Interviewer: The target is a bacterial DUF5615 domain-containing protein: MKIIIDECLPKRITQFFPDDEVWTVPQIGLSGSTDKILLEELDIRNVEVFITIDGNIEYQQQFKNRVFGTIVIRAVSNHFSDLSHSKNALVEAVKNVSSGNVIRVSL

The starting nanobody, numbered sequentially, is: QVQLQESGGGLVQAGGSLRLSCAASGNISSINLMGWYRQAPGKEREFVASITDTGGTNYADSVKGRFTISRDNAKNTVYLQMNSLKPEDTAVYYCAVWGIDEETDMYTPPYWGQGTQVTVSS

In silico complex, binder last:
Amino acid sequence: MKIIIDECLPKRITQFFPDDEVWTVPQIGLSGSTDKILLEELDIRNVEVFITIDGNIEYQQQFKNRVFGTIVIRAVSNHFSDLSHSKNALVEAVKNVSSGNVIRVSL
Amino acid sequence: QVQLQESGGGLVQAGGSLRLSCAASGNISSINLMGWYRQAPGKEREFVASITDTGGTNYADSVKGRFTISRDNAKNTVYLQMNSLKPEDTAVYYCAVWGIDEETDMYTPPYWGQGTQVTVSS
């Protein structure tokens, strides 16, 4: 599965998906892109899942009709130590999300 | 504070090769991602290539098969081997590096070099 992790999330989240092709937004050259450009590029690159945090991308309706499913993390903290406790919920959300749809994971 | 110094640019004929280098110095606590971007006159800066601390690479489609990114972690230096150069590759090439914030494990804002000119004549 091709998974892209938003740049506002801990890099070590990539370690939750050892059997998938996982990159971060900076690693694929899209650091600093506007939300519109980023989402368009994810479509062009045939990304399957995009993982972001609540409040980072304000155009929530723009996830509809995308070729990828989106996971929105809702958390008090972006620290990896806090997010690692919810690894199983995040992994299950990635397995269940379909293209154009959003799953919210509260941590 | 991180400082980046690019070198290796210049004038080359189409079909030729150049190797760019970028050495990082200063207050380097944790360099993680390193990459190259370029900016042609009148255009926006565009991604060329990146390399992770574990050696994973990404390339823009326009340079795949012709450019190779590599790094020497002992020297905190990233390289771009550019082969089969075309006039369309003419640009200022910028080195970029990202660190990792130890508390959040998120990328820092990138540090940018001052750029090196690459000119490919027909």

Designer: All structures and binding changes here are computed predictions, unconfirmed by measurement.

Interviewer: The first step is p.Thr108Leu, at a CDR3 position with no lasting target contact. Does the variant bind less or more avidly than the start?

Designer: More avidly, by prediction, so it becomes the current lead. Leucine makes no lasting contact either, and binder Trp98 leaves target Ser31, so the contacts don't explain the gain.

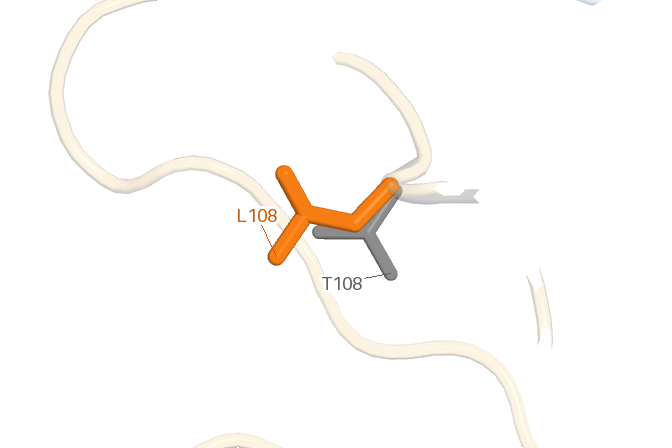
The p.Thr108Leu site, old side chain gray and new orange, with no target residue (blue in other close-ups) near enough to draw. Throughout, dashed lines are the polar contacts of just the one model drawn; a bond that most other predictions lack is treated as absent in the text.

Interviewer: In CDR3, Asp105 rests against target Pro10, hydrogen-bonds to the backbone of Lys11 and Arg12, and forms a salt bridge with Arg12. Does p.Asp105Met damage binding?

Designer: It does; predicted binding suffers greatly, and no reliable binding arrangement emerges. Methionine lacks the carboxylate that probably anchors this loop.

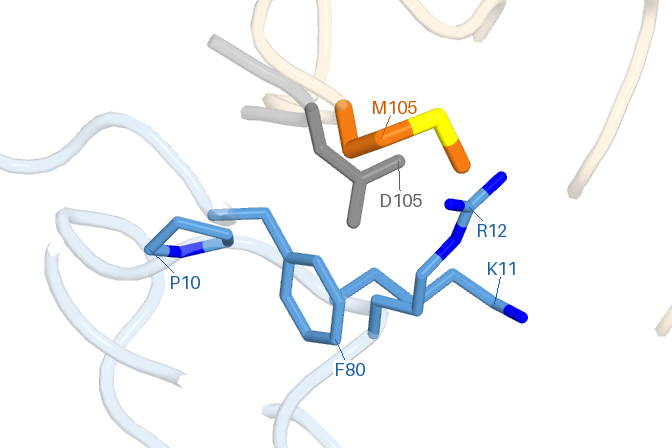
The p.Asp105Met site with target Pro10, Lys11, Arg12 and Phe80.

Interviewer: Ser50 in CDR2 hydrogen-bonds to the backbone of target Gln27. Tyr107 in CDR3 lies against target Lys11, Thr24 and Pro26, hydrogen-bonding to Thr24. Is p.Ser50Gly + p.Tyr107Ile deleterious?

Designer: Yes, severely so in the prediction, which cannot place the binder with confidence. Losing both hydroxyls may be responsible, but their effects can't be separated.

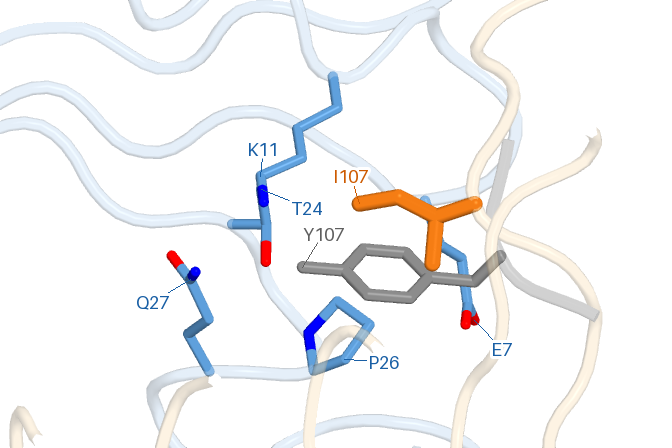
The p.Tyr107Ile site with target Glu7, Lys11, Thr24, Pro26 and Gln27.

Interviewer: Thr57 in CDR2 only grazes target Trp23, while binder Asp105 holds target Lys11 and Arg12. Would p.Thr57Ile + p.Asp105Tyr help or hurt?

Designer: Hurt, and badly, as modelled. The complex is too uncertain to read contacts from. I suspect the missing aspartate, given the methionine result, though Ile57 may contribute.

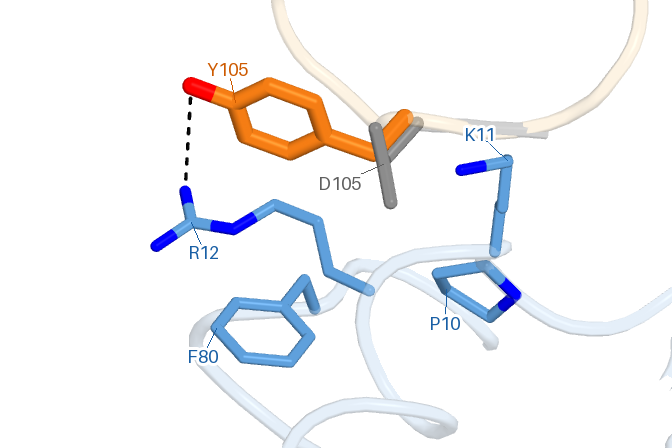
The p.Asp105Tyr site with target Pro10, Lys11, Arg12 and Phe80.

Interviewer: In CDR2, Gly56 brushes target Trp23. Binder Asn58 lies against target Trp23, Gln27 and Ile28, hydrogen-bonding to Gln27's backbone. How would binding shift with p.Gly56Ser + p.Asn58Tyr?

Designer: It would probably strengthen, and both replacements join the current lead. Ser56 only skims target Trp23 and Gln27. Tyr58 keeps the packing and trades the backbone bond for a hydrogen bond to target Arg45. Its ring plausibly suits the nonpolar Trp23 and Ile28, although this step can't credit either replacement alone.

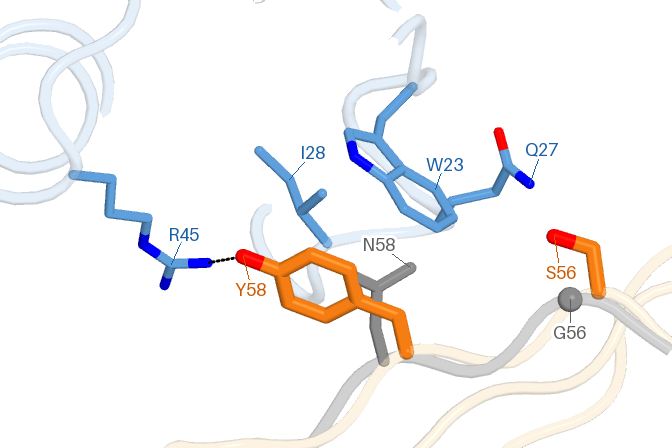
The p.Gly56Ser + p.Asn58Tyr sites with target Trp23, Gln27, Ile28 and Arg45.

Interviewer: With p.Tyr58Asn + p.Asp105Asn, the binder gives up that tyrosine and the charge facing target Arg12. Does it bind less or more avidly than the current lead?

Designer: Less avidly, by prediction. Asn58 regains the bond to target Gln27's backbone but loses Trp23 and Arg45, while binder Ser56 settles against Trp23. Asn105 keeps the packing and backbone bonds, without the salt bridge. Either replacement could account for the decline.

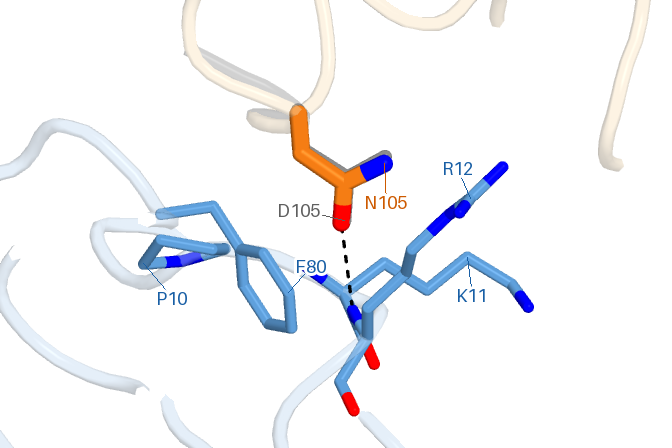
The p.Asp105Asn site with target Pro10, Lys11, Arg12 and Phe80.

Interviewer: Leu33 in CDR1 sits against target Pro26 and Gln27, and binder Ser50 bonds to that glutamine's backbone. Assess whether p.Leu33Asn + p.Ser50Thr damages binding.

Designer: It does; computed binding suffers. Thr50 keeps the bond, but Asn33 loses target Pro26 and binder Tyr58 slips off Gln27. Binder Trp98 picks up Pro26 and Ser56 meets target Trp23, apparently without compensating. A polar amide may suit the proline ring less than leucine does, though threonine's extra bulk could also matter.

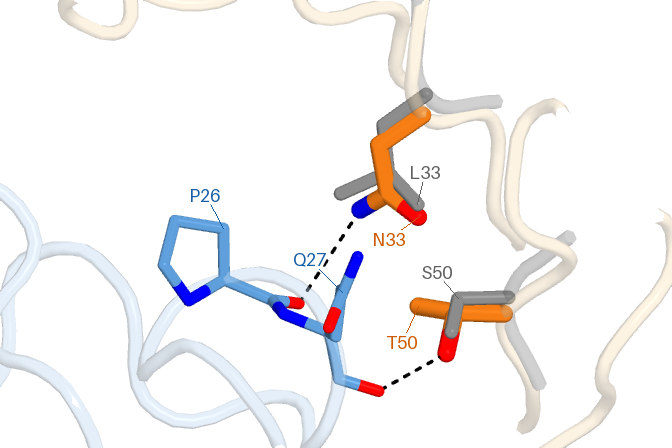
The p.Leu33Asn + p.Ser50Thr sites with target Pro26 and Gln27.

Interviewer: Is p.Ser50Ala + p.Asp105Tyr deleterious? It changes the serine bonded to target Gln27 and the aspartate paired with target Arg12.

Designer: Yes, it is predicted to be highly deleterious, with no trustworthy docking. Alanine cannot make serine's side-chain bond, and a bulky, neutral tyrosine probably cannot stand in for aspartate.

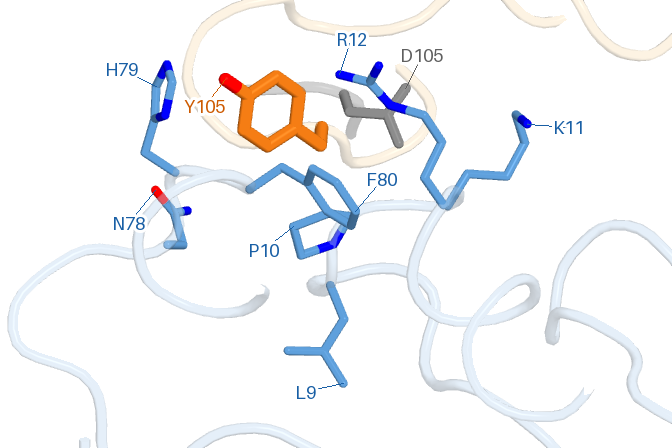
The p.Asp105Tyr site, with the variant laid onto the earlier design's pose, among target residues including Pro10, Lys11, Arg12 and Phe80.

Interviewer: Would p.Tyr107Leu alone help or hurt? The tyrosine touches target Lys11 and Pro26 and hydrogen-bonds to Thr24.

Designer: Hurt, according to the prediction. Leu107 retains only target Pro26. Hydrophobicity alone seems insufficient without tyrosine's reach and hydroxyl.

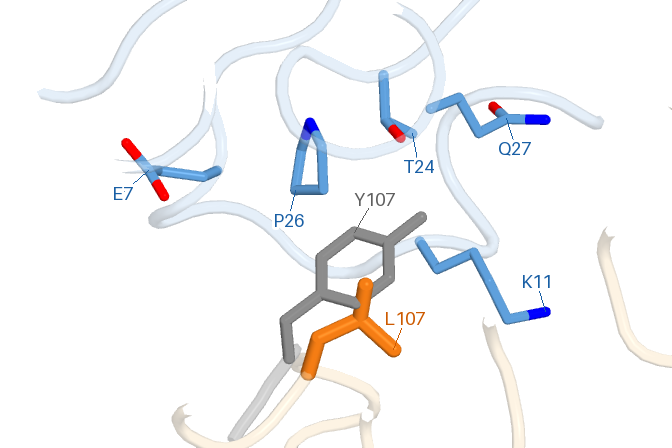
The p.Tyr107Leu site with target Glu7, Lys11, Thr24, Pro26 and Gln27.

Interviewer: Thr52 in CDR2 leans on target Gln27, and binder Tyr58 spans target Trp23, Gln27, Ile28 and Arg45. How would binding shift with p.Thr52Asn + p.Tyr58Gly?

Designer: It would likely weaken. Both new residues merely graze target Gln27. Lost CDR2 packing is the probable cause, with neither replacement's share isolated.

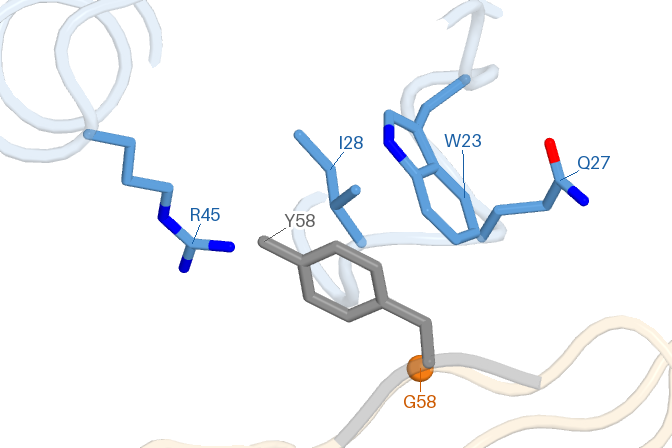
The p.Tyr58Gly site with target Trp23, Gln27, Ile28 and Arg45.

Interviewer: Then p.Tyr58Glu puts an acid where the tyrosine bonds to target Arg45. Is binding less or more avid?

Designer: Far less avid, as computed. Glu58 touches and hydrogen-bonds to target Trp23, but loses Gln27 and Ile28 and forms no salt bridge with Arg45. Binder Met106 also leaves target Asn78. This patch seems to reward broad packing over a complementary charge.

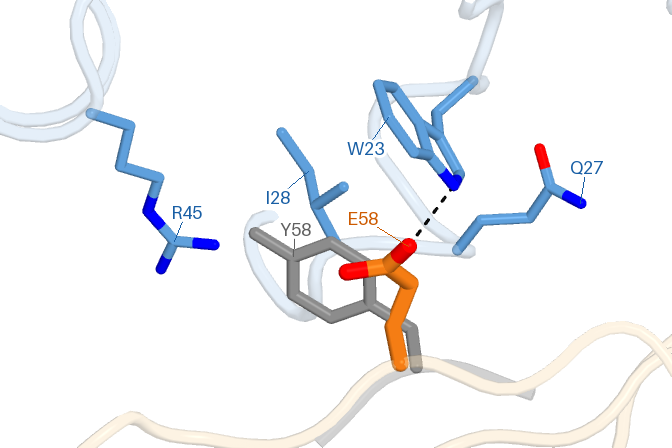
The p.Tyr58Glu site with target Trp23, Gln27, Ile28 and Arg45.

Interviewer: Asn32 in CDR1 touches target Lys11, and Met106 in CDR3 covers target Cys8, Leu9, Pro10 and Asn78. Does p.Asn32Tyr + p.Met106Val damage binding?

Designer: It doesn't; predicted binding improves, and both enter the current lead. Tyr32 stays on target Lys11, and Val106 keeps Cys8 through Pro10 without Asn78. Lys11 loses contact with binder Tyr107 but gains a salt bridge to Asp105. That bridge, or a ring against the lysine's long chain, may explain the gain, which belongs to the pair.

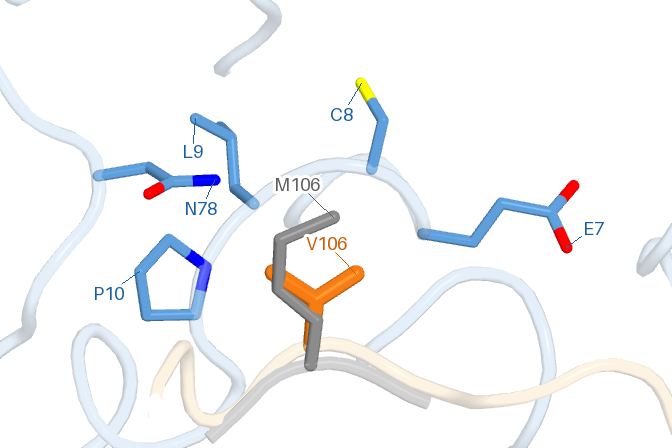
The p.Met106Val site with target Glu7, Cys8, Leu9, Pro10 and Asn78.

Interviewer: Binder Val106 now covers that loop, while Tyr107 holds target Thr24 and Pro26. Is p.Val106Asp + p.Tyr107His deleterious?

Designer: Yes, strongly, by prediction. Asp106 scarcely reaches target Pro10, and His107 only brushes target Glu7, Lys11, Thr24 and Pro26. A charge probably fits the nonpolar stretch poorly, and histidine may be too short to bond to Thr24.

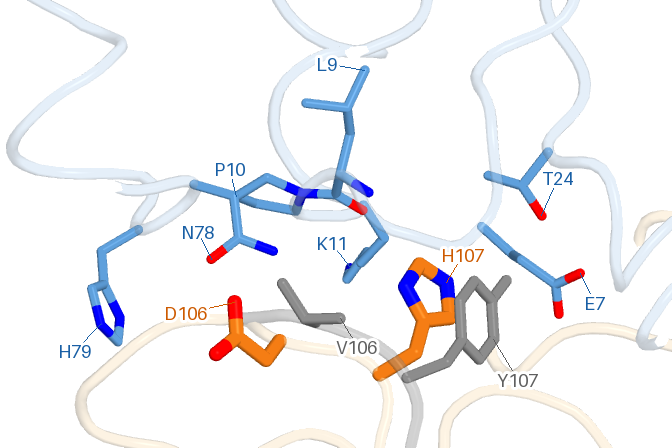
The p.Val106Asp + p.Tyr107His sites with target residues including Glu7, Pro10, Lys11 and Thr24.

Interviewer: Would p.Tyr107Arg, replacing the ring on target Thr24 and Pro26, help or hurt?

Designer: Hurt, with a large predicted loss. Arg107 lies against target Glu7, Lys11 and Thr24 and bonds to Leu9's backbone, but loses the Thr24 hydrogen bond and leaves Pro26 to binder Trp98. Meanwhile, binder Asp105 loses its hydrogen bonds and salt bridge to Lys11. Arginine's new contacts apparently come at the expense of the neighbouring anchor.

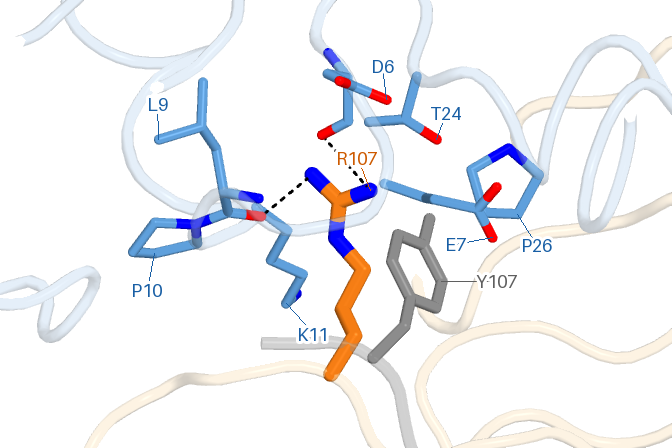
The p.Tyr107Arg site with target residues including Glu7, Leu9, Lys11, Thr24 and Pro26.

Interviewer: How would binding shift with p.Tyr32Glu + p.Tyr107Ile? The first tyrosine rests on target Lys11, the second on Thr24 and Pro26.

Designer: It is expected to weaken. Glu32 packs and forms a salt bridge with target Lys11, but binder Asp105 loses its own bridge there. Ile107 touches target Lys11 and Pro26 without Thr24, and binder Tyr37 gains a bond to target Gly29's backbone. Swapping one bridge for another probably cannot repay the lost tyrosine contacts.

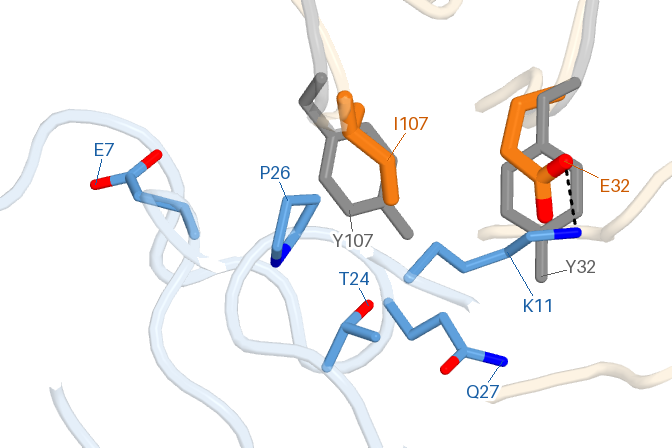
The p.Tyr32Glu + p.Tyr107Ile sites with target Glu7, Lys11, Thr24, Pro26 and Gln27.

Interviewer: With p.Val106Ala, the side chain on target Cys8, Leu9 and Pro10 shrinks. Does that bind less or more avidly?

Designer: About equally avidly, as modelled, so the current lead keeps valine. Ala106 touches only target Cys8, suggesting that extensive packing here is dispensable.

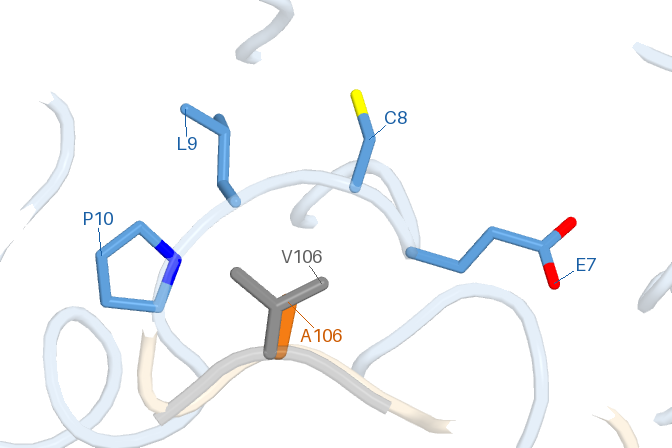
The p.Val106Ala site with target Glu7, Cys8, Leu9 and Pro10.

Interviewer: Glu103 in CDR3 rests on target His79. Assess whether p.Glu103Thr damages binding.

Designer: It doesn't; predicted binding is about stable, and glutamate stays. Thr103 only skims target Asn78 and His79, so this contact probably contributes little.

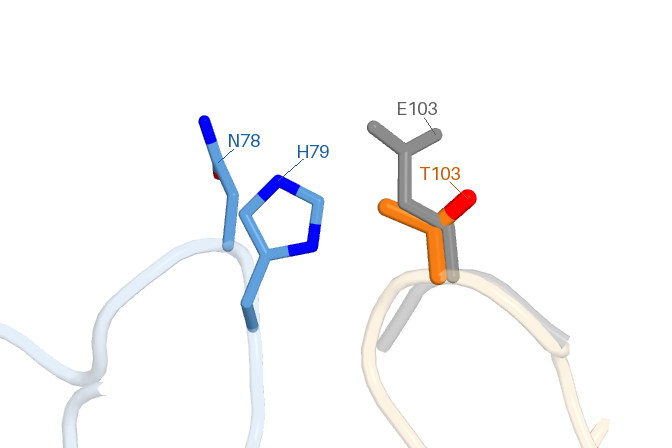
The p.Glu103Thr site with target Asn78 and His79.

Interviewer: Which design comes out best overall?

Designer: The one carrying p.Asn32Tyr + p.Gly56Ser + p.Asn58Tyr + p.Met106Val + p.Thr108Leu. It is predicted to bind far better than the start, with a confidently modelled interface.

Its sequence is: QVQLQESGGGLVQAGGSLRLSCAASGNISSIYLMGWYRQAPGKEREFVASITDTGSTYYADSVKGRFTISRDNAKNTVYLQMNSLKPEDTAVYYCAVWGIDEETDVYLPPYWGQGTQVTVSS

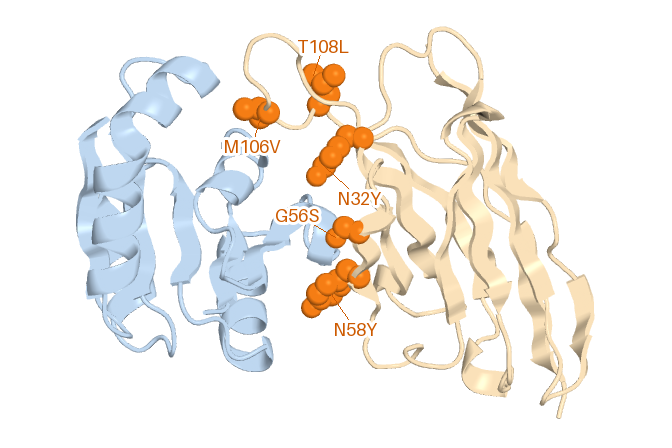
The whole final complex, target pale blue and binder pale orange, with side chains that differ from the start as orange spheres.

Interviewer: What does this target want from a binder?

Designer: The predictions favor aspartate at binder position 105, engaging both the backbone and the charges of target Lys11 and Arg12. They favor tyrosine at 107, covering target Pro26 and bonding to Thr24, and tyrosine at 58, covering target Trp23, Gln27 and Ile28 while reaching Arg45. A small nonpolar side chain suffices at binder position 106, threonine is tolerated at 103, and leucine is favored at 108 for unclear reasons.

Support for binder Tyr32 on target Lys11, and for binder Leu33, Ser50 and Thr52 around target Gln27, is less direct because it comes from paired replacements. The predictions argue against bulky neutral residues at 105, glutamate at 58, arginine or aliphatic side chains at 107, and possibly an acid at 106.